# Tuning a nanobody against a peptidylprolyl isomerase

The target is a peptidylprolyl isomerase from Sarcopterygii.

Target sequence: MGVEVETISPGDGRTFPKKGQTCVVHYTGMLQNGKKFDSSRDRNKPFRFKTGRQEVIKGFEEGTAQMSLGQRAKLTCTPDVAYGATGHPGVIPPNATLIFDVELLRLE

Starting nanobody, numbered sequentially along the chain: QLQLVESGGGLVQAGGSMRLSCAASGSIIGYVMGWHRQAPGKQRELVAAIKYDSITYDDSVKGRFTISRDNTKNTVYLQMNSLKVEDTAVYYCARSVLLRPRERYWGQGTQVTVSS

Modelled complex:
Amino acid sequence: MGVEVETISPGDGRTFPKKGQTCVVHYTGMLQNGKKFDSSRDRNKPFRFKTGRQEVIKGFEEGTAQMSLGQRAKLTCTPDVAYGATGHPGVIPPNATLIFDVELLRLE
Amino acid sequence: QLQLVESGGGLVQAGGSMRLSCAASGSIIGYVMGWHRQAPGKQRELVAAIKYDSITYDDSVKGRFTISRDNTKNTVYLQMNSLKVEDTAVYYCARSVLLRPRERYWGQGTQVTVSS
Repeated sequence: MGVEVETISPGDGRTFPKKGQTCVVHYTGMLQNGKKFDSSRDRNKPFRFKTGRQEVIKGFEEGTAQMSLGQRAKLTCTPDVAYGATGHPGVIPPNATLIFDVELLRLE
Repeated sequence: QLQLVESGGGLVQAGGSMRLSCAASGSIIGYVMGWHRQAPGKQRELVAAIKYDSITYDDSVKGRFTISRDNTKNTVYLQMNSLKVEDTAVYYCARSVLLRPRERYWGQGTQVTVSS
């Protein structure tokens, strides 16, 4: 539904994020041309967010919810589940499809 | 806990220049760092933002203001030239993560007053 999930490395295949849990991930976000626009790895700090709270863009939350613990995946988010027609000036163009390399490190 | 401390504000005559600094208690690398301002009776508005090589300015300040950073000092700067009375506001430093657009960390603000 606007996000496609492609496995890079499998997870345990059984432990999935539940609403209200904190997902702890590393990610790198890229435009379709390969340009990096964001990365938790550059911050040297895993990124944390609570599912079901709309803390992050919709495609990221929905894509991560399909991942099992330990999985690394490529998420392809169409604009409707990302930054839409507005984008984020200077960083995300209008109507951009975004690619995320996400690793689900922990659920808490 | 992250702290952002702005400095460099004060009183300046129209046409003058001023540089604001924002010292962060932690790393600014990989974050969206920005300057916002709030004039009396108005909403807080974005002035300038920087992330990696990407810089954005509000149209009202383009060509007059320059945002920059020093990652080794965890400090962001706003060089303000050709100041106008309408630039009078409290200026706030902010740090955010692009992926979490509704959450920002704010400094205490520093007053800039431009007199005619």

Every structure and binding outcome here is a computer prediction, and none has been measured in the lab.

## Trial 1: L to V at position 98

The starting nanobody is the first parent, the running best against which a mutation is judged. Its L98, in CDR3, rests against the target's F37, H88 and I92, with a backbone hydrogen bond to Y83. Shortening it to valine is predicted to be neutral, so the parent stays.

V98 keeps the hydrogen bond and gives up target I92, but now leans on D38, Y83 and V91. The exchange appears to be roughly even.

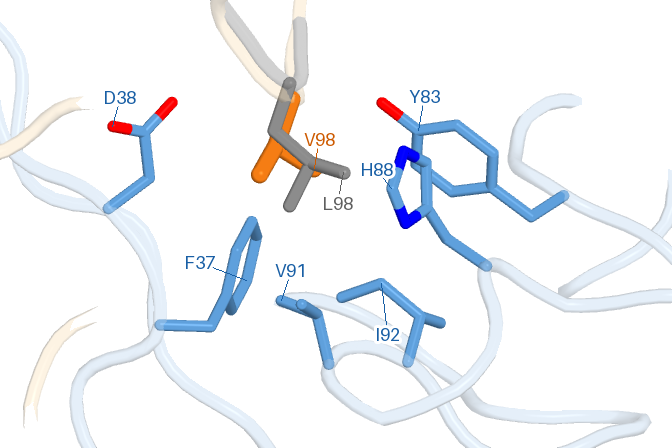
L to V at position 98, with the old side chain gray, the new one orange, and target residues including F37, Y83, H88 and V91 blue. These views use one predicted model apiece and draw its polar contacts as dashes; only those that persist from model to model count as bonds in the text.

## Trial 2: G to Q at position 30

G30, in CDR1, hydrogen bonds through its backbone to the target's R43. Glutamine here is predicted to be harmful.

Q30 lies against target D42 and R43 and bonds to their backbone. Meanwhile, the binder's Y52 loses its hold on target F37, D38 and S39, which may cost more than the glutamine adds.

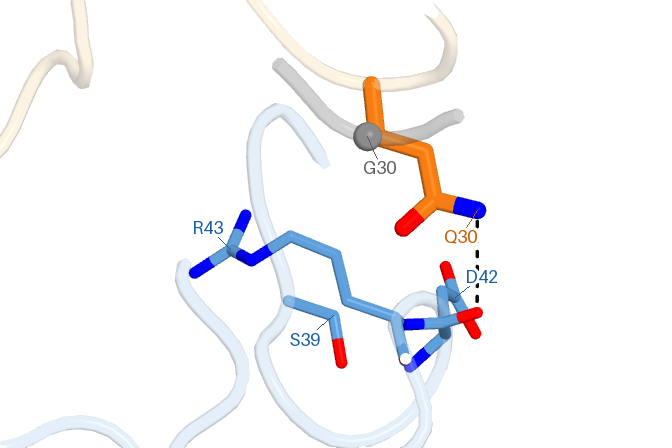
G to Q at position 30, near target S39, D42 and R43.

## Trial 3: I to D at position 29 and L to Y at position 99

I29, in CDR1, only grazes target D42 and R43. L99, in CDR3, sits among the target's Y27, F47, V56, I57, F60 and F100. Together, the mutations are predicted to be severely deleterious.

The modelled complex is too uncertain for its contacts to be read. Tyrosine may be too large and polar for that hydrophobic pocket, but its effect cannot be separated from the aspartate's.

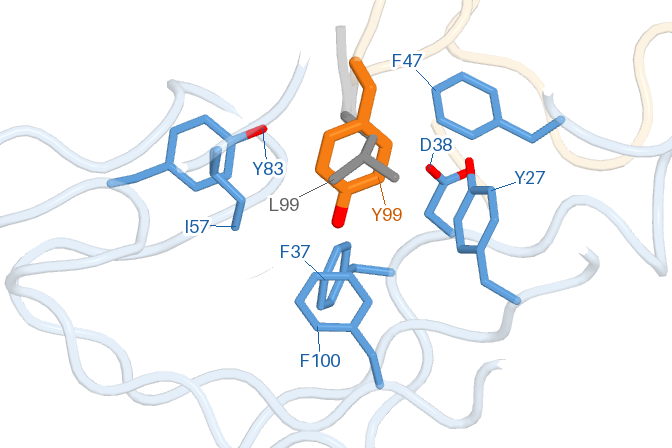
L to Y at position 99, with target Y27, F47, I57 and F100.

## Trial 4: R to K at position 102

R102, in CDR3, donates a hydrogen bond to the backbone of target Q54. The swap to lysine is predicted to be harmless, and the parent is kept.

K102 makes no lasting contact with the target, which suggests that the arginine's bond contributes little.

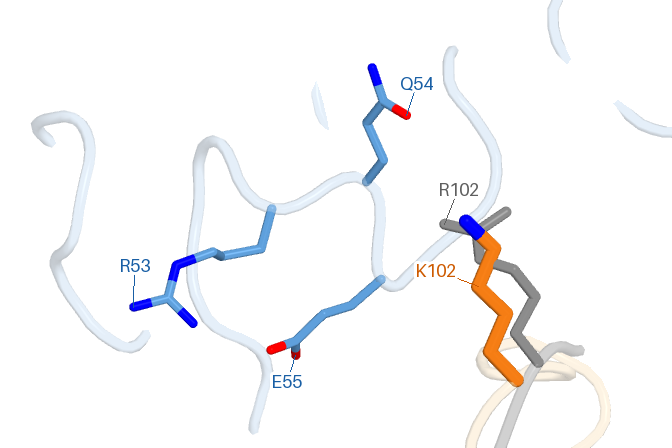
R to K at position 102, beside target R53, Q54 and E55.

## Trial 5: Y to R at position 52

Y52, in CDR2, lies across target F37, D38 and D42, and hydrogen bonds to D42 and the S39 backbone. Replacing it with arginine is predicted to be deleterious.

R52 merely brushes target D42. A positive charge might seem a natural partner for these aspartates, but the patch appears to prefer tyrosine's flat ring and hydroxyl.

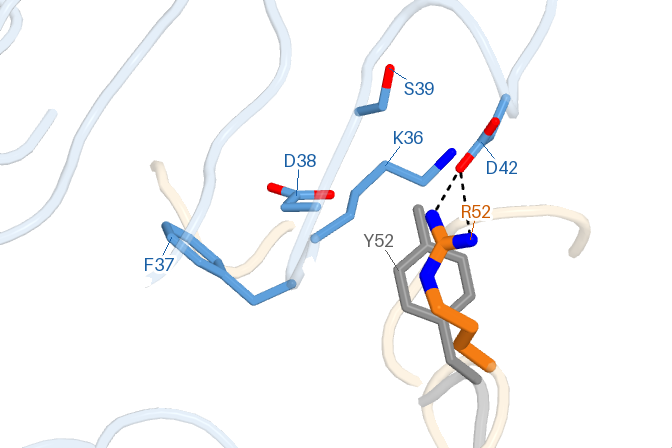
Y to R at position 52, with target F37, D38, S39 and D42.

## Trial 6: Y to L at position 31 and Y to R at position 52

Y31, in CDR1, rests on target R43, while Y52 covers the patch around target F37, D38 and D42. Changing both is predicted to be very harmful.

R52 now forms a salt bridge with target D42, but L31 finds no stable partner, and the binder's G30 and T56 lose hydrogen bonds. The drop is larger than with R52 alone, suggesting that Y31 matters too, perhaps because an aromatic ring pairs well with arginine.

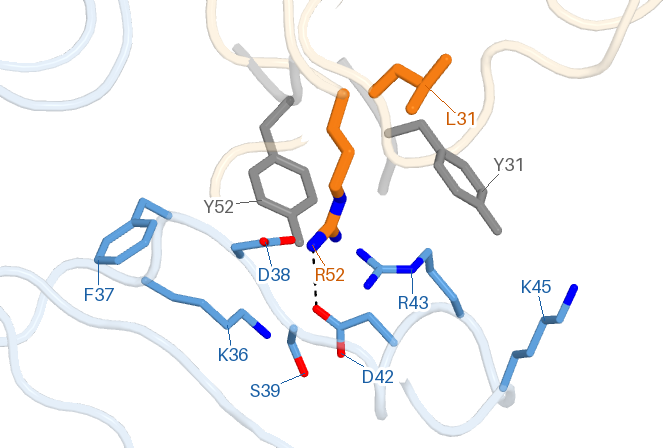
Y to L at position 31 and Y to R at position 52, with target F37, D38, D42 and R43.

## Trial 7: K to Y at position 51

K51, in CDR2, forms a salt bridge with target D38 but also sits near the like-charged R43. Tyrosine is predicted to be neutral here and is not carried forward.

Y51 hydrogen bonds to target D38 and the F37 backbone, and touches V91. Its binder neighbor Y52, however, lets go of target F37, D38 and S39. The gains and losses plausibly cancel.

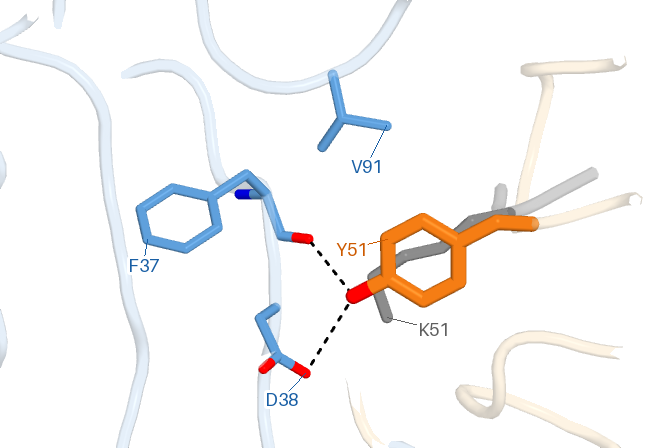
K to Y at position 51, with target F37, D38 and V91.

## Trial 8: G to E at position 30 and R to H at position 102

In the parent, G30 hydrogen bonds to target R43, and R102 to the backbone of target Q54. This pair of mutations is predicted to be harmful.

E30 leans on target R43, and H102 hardly reaches target Q54. Despite some new contacts elsewhere, the binder's Y31 and Y52 both lose packing. The resemblance to trial 2 casts suspicion on position 30, though neither mutation is tested alone.

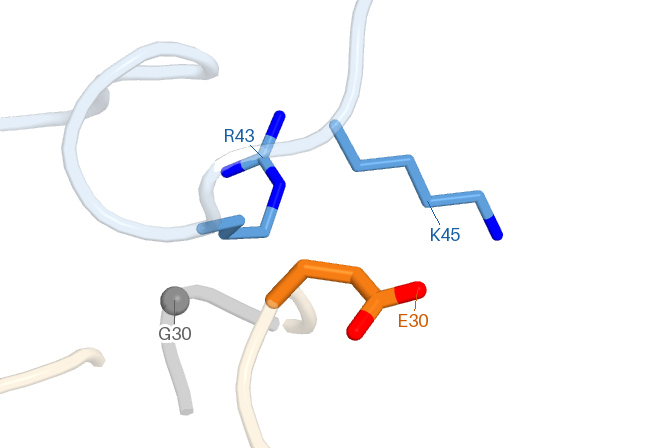
G to E at position 30, beside target R43 and K45.

## Trial 9: K to S at position 51

This mutation trades K51, the salt bridge partner of target D38, for a small polar residue. It is predicted to be deleterious.

S51 makes only glancing contact with target F37. The binder gains some packing elsewhere, but its S54 and T56 lose their bonds to the backbone of target G90 and P89. Serine seems too short to replace what lysine provides.

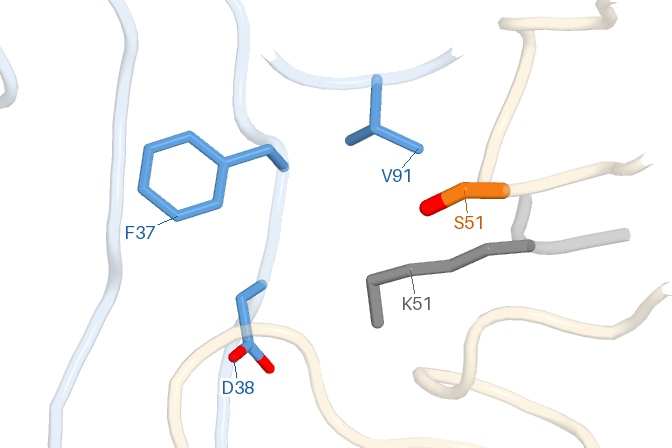
K to S at position 51, with target F37, D38 and V91.

## Trial 10: L to Y at position 98

L98 nestles against the target's F37, H88 and I92. Enlarging it to tyrosine is predicted to be harmful.

Y98 keeps the backbone bond to target Y83 and touches H88 and V91, but leaves F37 and I92. The binder's G30 and Y52 lose contacts too. Since valine is tolerated, the likely problem is a ring too bulky for the site.

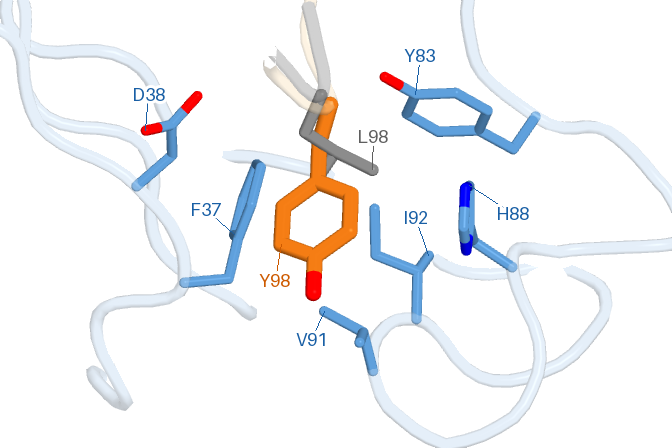
L to Y at position 98, among target F37, Y83, H88, V91 and I92.

## Trial 11: P to L at position 101

P101, in CDR3, has only faint contact with target E55. Leucine is predicted to be beneficial, and this variant becomes the parent.

L101 lies against target E55, V56 and I57, and forms a backbone-to-backbone hydrogen bond with E55. Unlike proline, leucine has a backbone NH to donate, and its side chain reaches farther. Both features probably help, outweighing the loss of the bond between binder G30 and target R43.

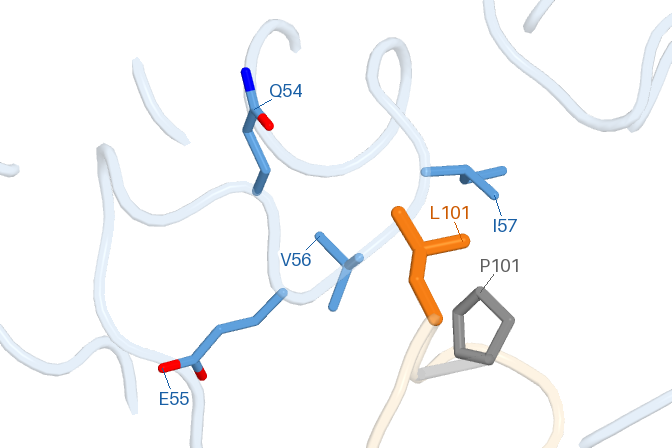
P to L at position 101, alongside target E55, V56 and I57.

## Trial 12: K to H at position 51

In the new parent, K51 still pairs with target D38 and sits close to R43. The change to histidine is predicted to be helpful, and H51 joins L101 in the parent.

H51 hydrogen bonds to the backbone of target F37 and touches V91. Binder G30 regains its bond to target R43, and binder L99 adds a backbone bond to target D38. Mostly uncharged, histidine may ease the repulsion while reaching farther than serine, without displacing binder Y52 as tyrosine does.

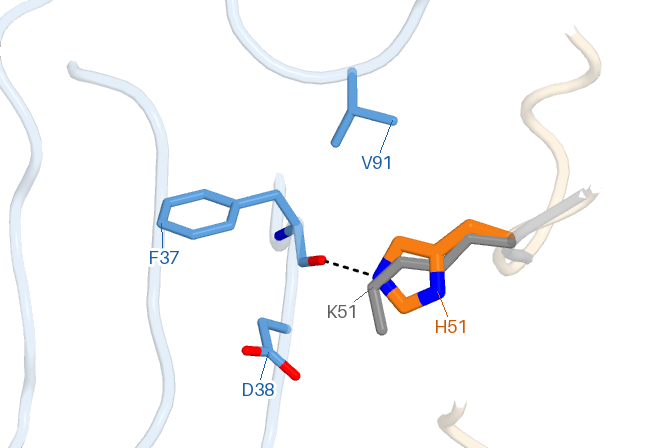
K to H at position 51, with target F37, D38 and V91.

## Trial 13: R to Y at position 100

R100, in CDR3, rests on target F47, bonds to the R48 backbone and forms a salt bridge with E55. Tyrosine in its place is predicted to be deleterious.

Y100 keeps the contacts with target F47 and R48 and adds V56, but cannot make the salt bridge. Binder L98 and L99 also lose contacts with target D38. Extra packing seems a poor substitute for the charge pair.

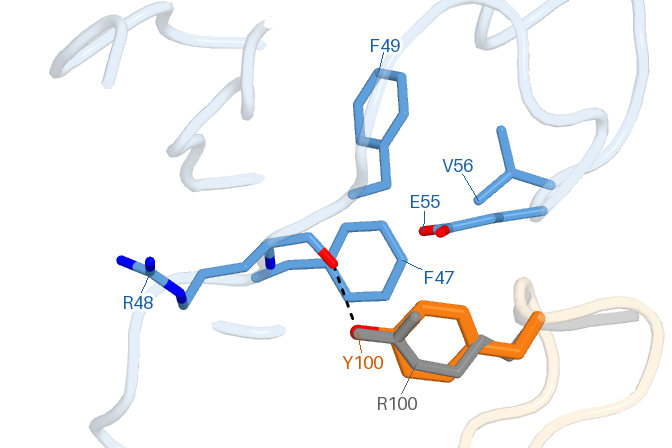
R to Y at position 100, with target F47, R48, E55 and V56.

## Trial 14: H to N at position 51 and D to W at position 53

H51 engages target F37 and V91, while D53, also in CDR2, just skims target K35. The combination is predicted to be strongly deleterious.

N51 keeps the bond to target F37 but loses V91. W53 settles against target K35 and bonds to the K36 backbone. These contacts do not explain so large a drop, and neither mutation can be singled out.

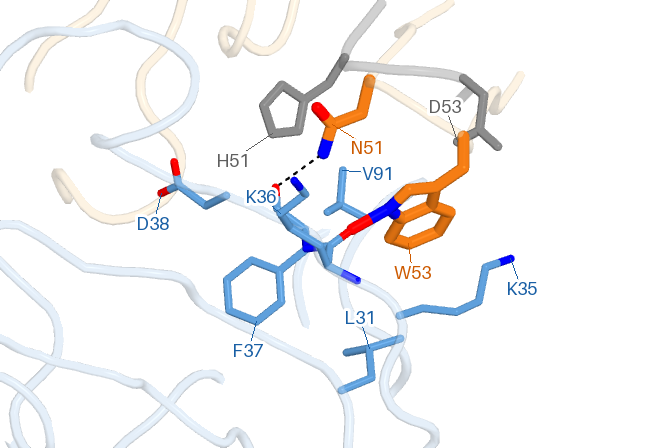
H to N at position 51 and D to W at position 53, with target K35, K36, F37 and V91.

## Trial 15: V to H at position 97

V97, in CDR3, sits against the target's R43 and F47. Histidine here is predicted to be very harmful.

H97 retains only target F47. Binder I29 gains contact with target D42 and R43, but binder G30 loses its hydrogen bond, and L98 and L99 lose their links to target D38. A polar ring may fit poorly enough to unsettle the adjoining loop.

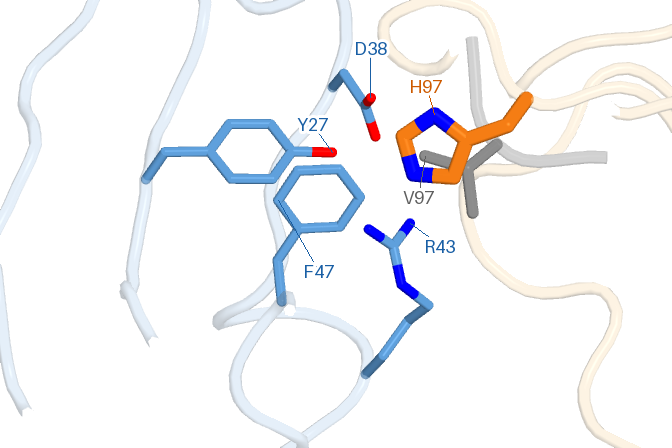
V to H at position 97, among target Y27, D38, R43 and F47.

## Trial 16: L to P at position 98

In the current parent, L98 touches target F37, D38, H88 and I92 and bonds to Y83. Proline is predicted to be harmless but is not adopted.

P98 contacts target F37, D38 and V91 and preserves the backbone bond to Y83, although binder G30, S54 and V97 lose contacts. As with valine, a compact nonpolar residue appears to suffice.

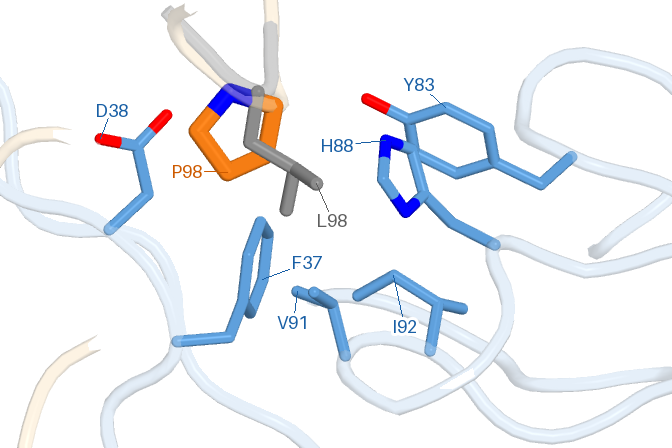
L to P at position 98, with target F37, D38, Y83 and V91.

## Trial 17: R to Y at position 102

R102 now makes only marginal contact with target Q54. The mutation to tyrosine is predicted to be neutral, leaving the parent unchanged.

Y102 is just as loosely engaged with target Q54. Together with the lysine result, this suggests a tolerant position at the rim of the interface.

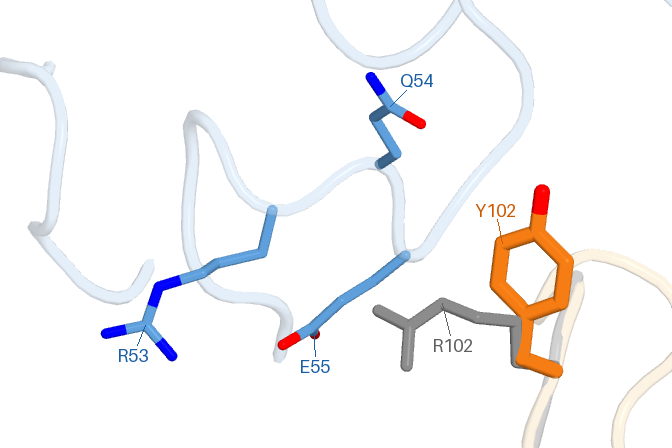
R to Y at position 102, beside target R53, Q54 and E55.

## Trial 18: V to I at position 97 and L to V at position 98

V97 contacts target R43 and F47, and its neighbor L98 contacts target F37, D38, H88 and I92. The double mutation is predicted to be beneficial, and both changes are kept.

I97 meets the same partners with a larger side chain. V98 exchanges target I92 for V91 and keeps the bond to Y83, while binder R102 recovers its bond to target Q54. V98 alone is predicted to be neutral in trial 1, hinting that isoleucine fills its site better. That trial has a different parent, though, so the credit stays with the pair.

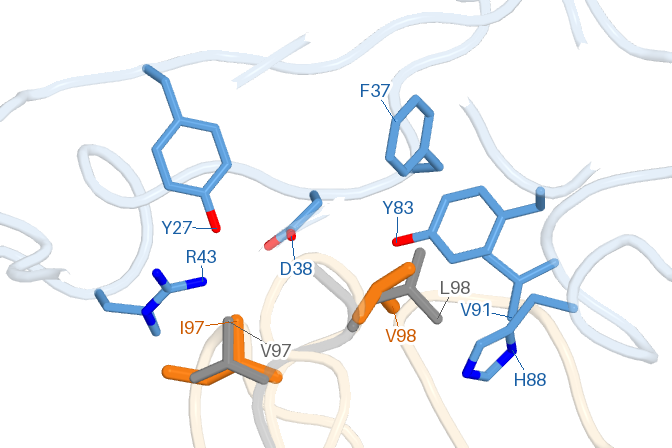
V to I at position 97 and L to V at position 98, with target F37, R43, F47, Y83 and V91.

## What the predictions favor

The best design comes from trial 18 and carries K to H at position 51, V to I at position 97, L to V at position 98 and P to L at position 101. It is predicted to bind far better than the start, with a confidently modelled interface.

Final nanobody: QLQLVESGGGLVQAGGSMRLSCAASGSIIGYVMGWHRQAPGKQRELVAAIHYDSITYDDSVKGRFTISRDNTKNTVYLQMNSLKVEDTAVYYCARSIVLRLRERYWGQGTQVTVSS

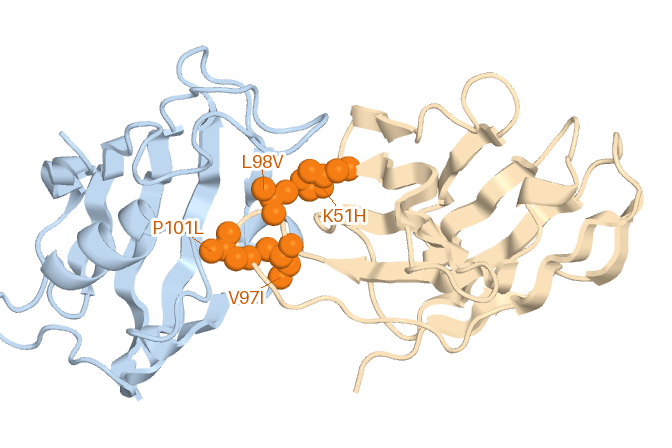
The final complex, with the target pale blue, the binder pale orange and the side chains that differ from the start as orange spheres.

The predictions favor a largely aliphatic CDR3 centered on L99, which occupies the pocket lined by target Y27, F47, V56, F60 and F100. Around it, they favor a branched hydrophobic residue at binder position 97, a modest nonpolar one at 98, and leucine at 101 for packing and a backbone bond. Arginine at 100 supplies the charge that pairs with target E55, while binder position 102 accepts both substitutes tried.

In the other loops, the favored residues are histidine at 51, reaching target F37 and V91, tyrosine at 52, covering target K36 to S39 and D42, and tyrosine at 31, against target R43.

The predictions argue against glutamine at binder position 30, serine at 51, arginine at 52, histidine at 97 and tyrosine at 98 or 100. Tyrosine at 99 and tryptophan at 53 are suspect, but are seen only in pairs. More broadly, they favor side chains that add contacts without dislodging the binder's Y52 or the core of CDR3.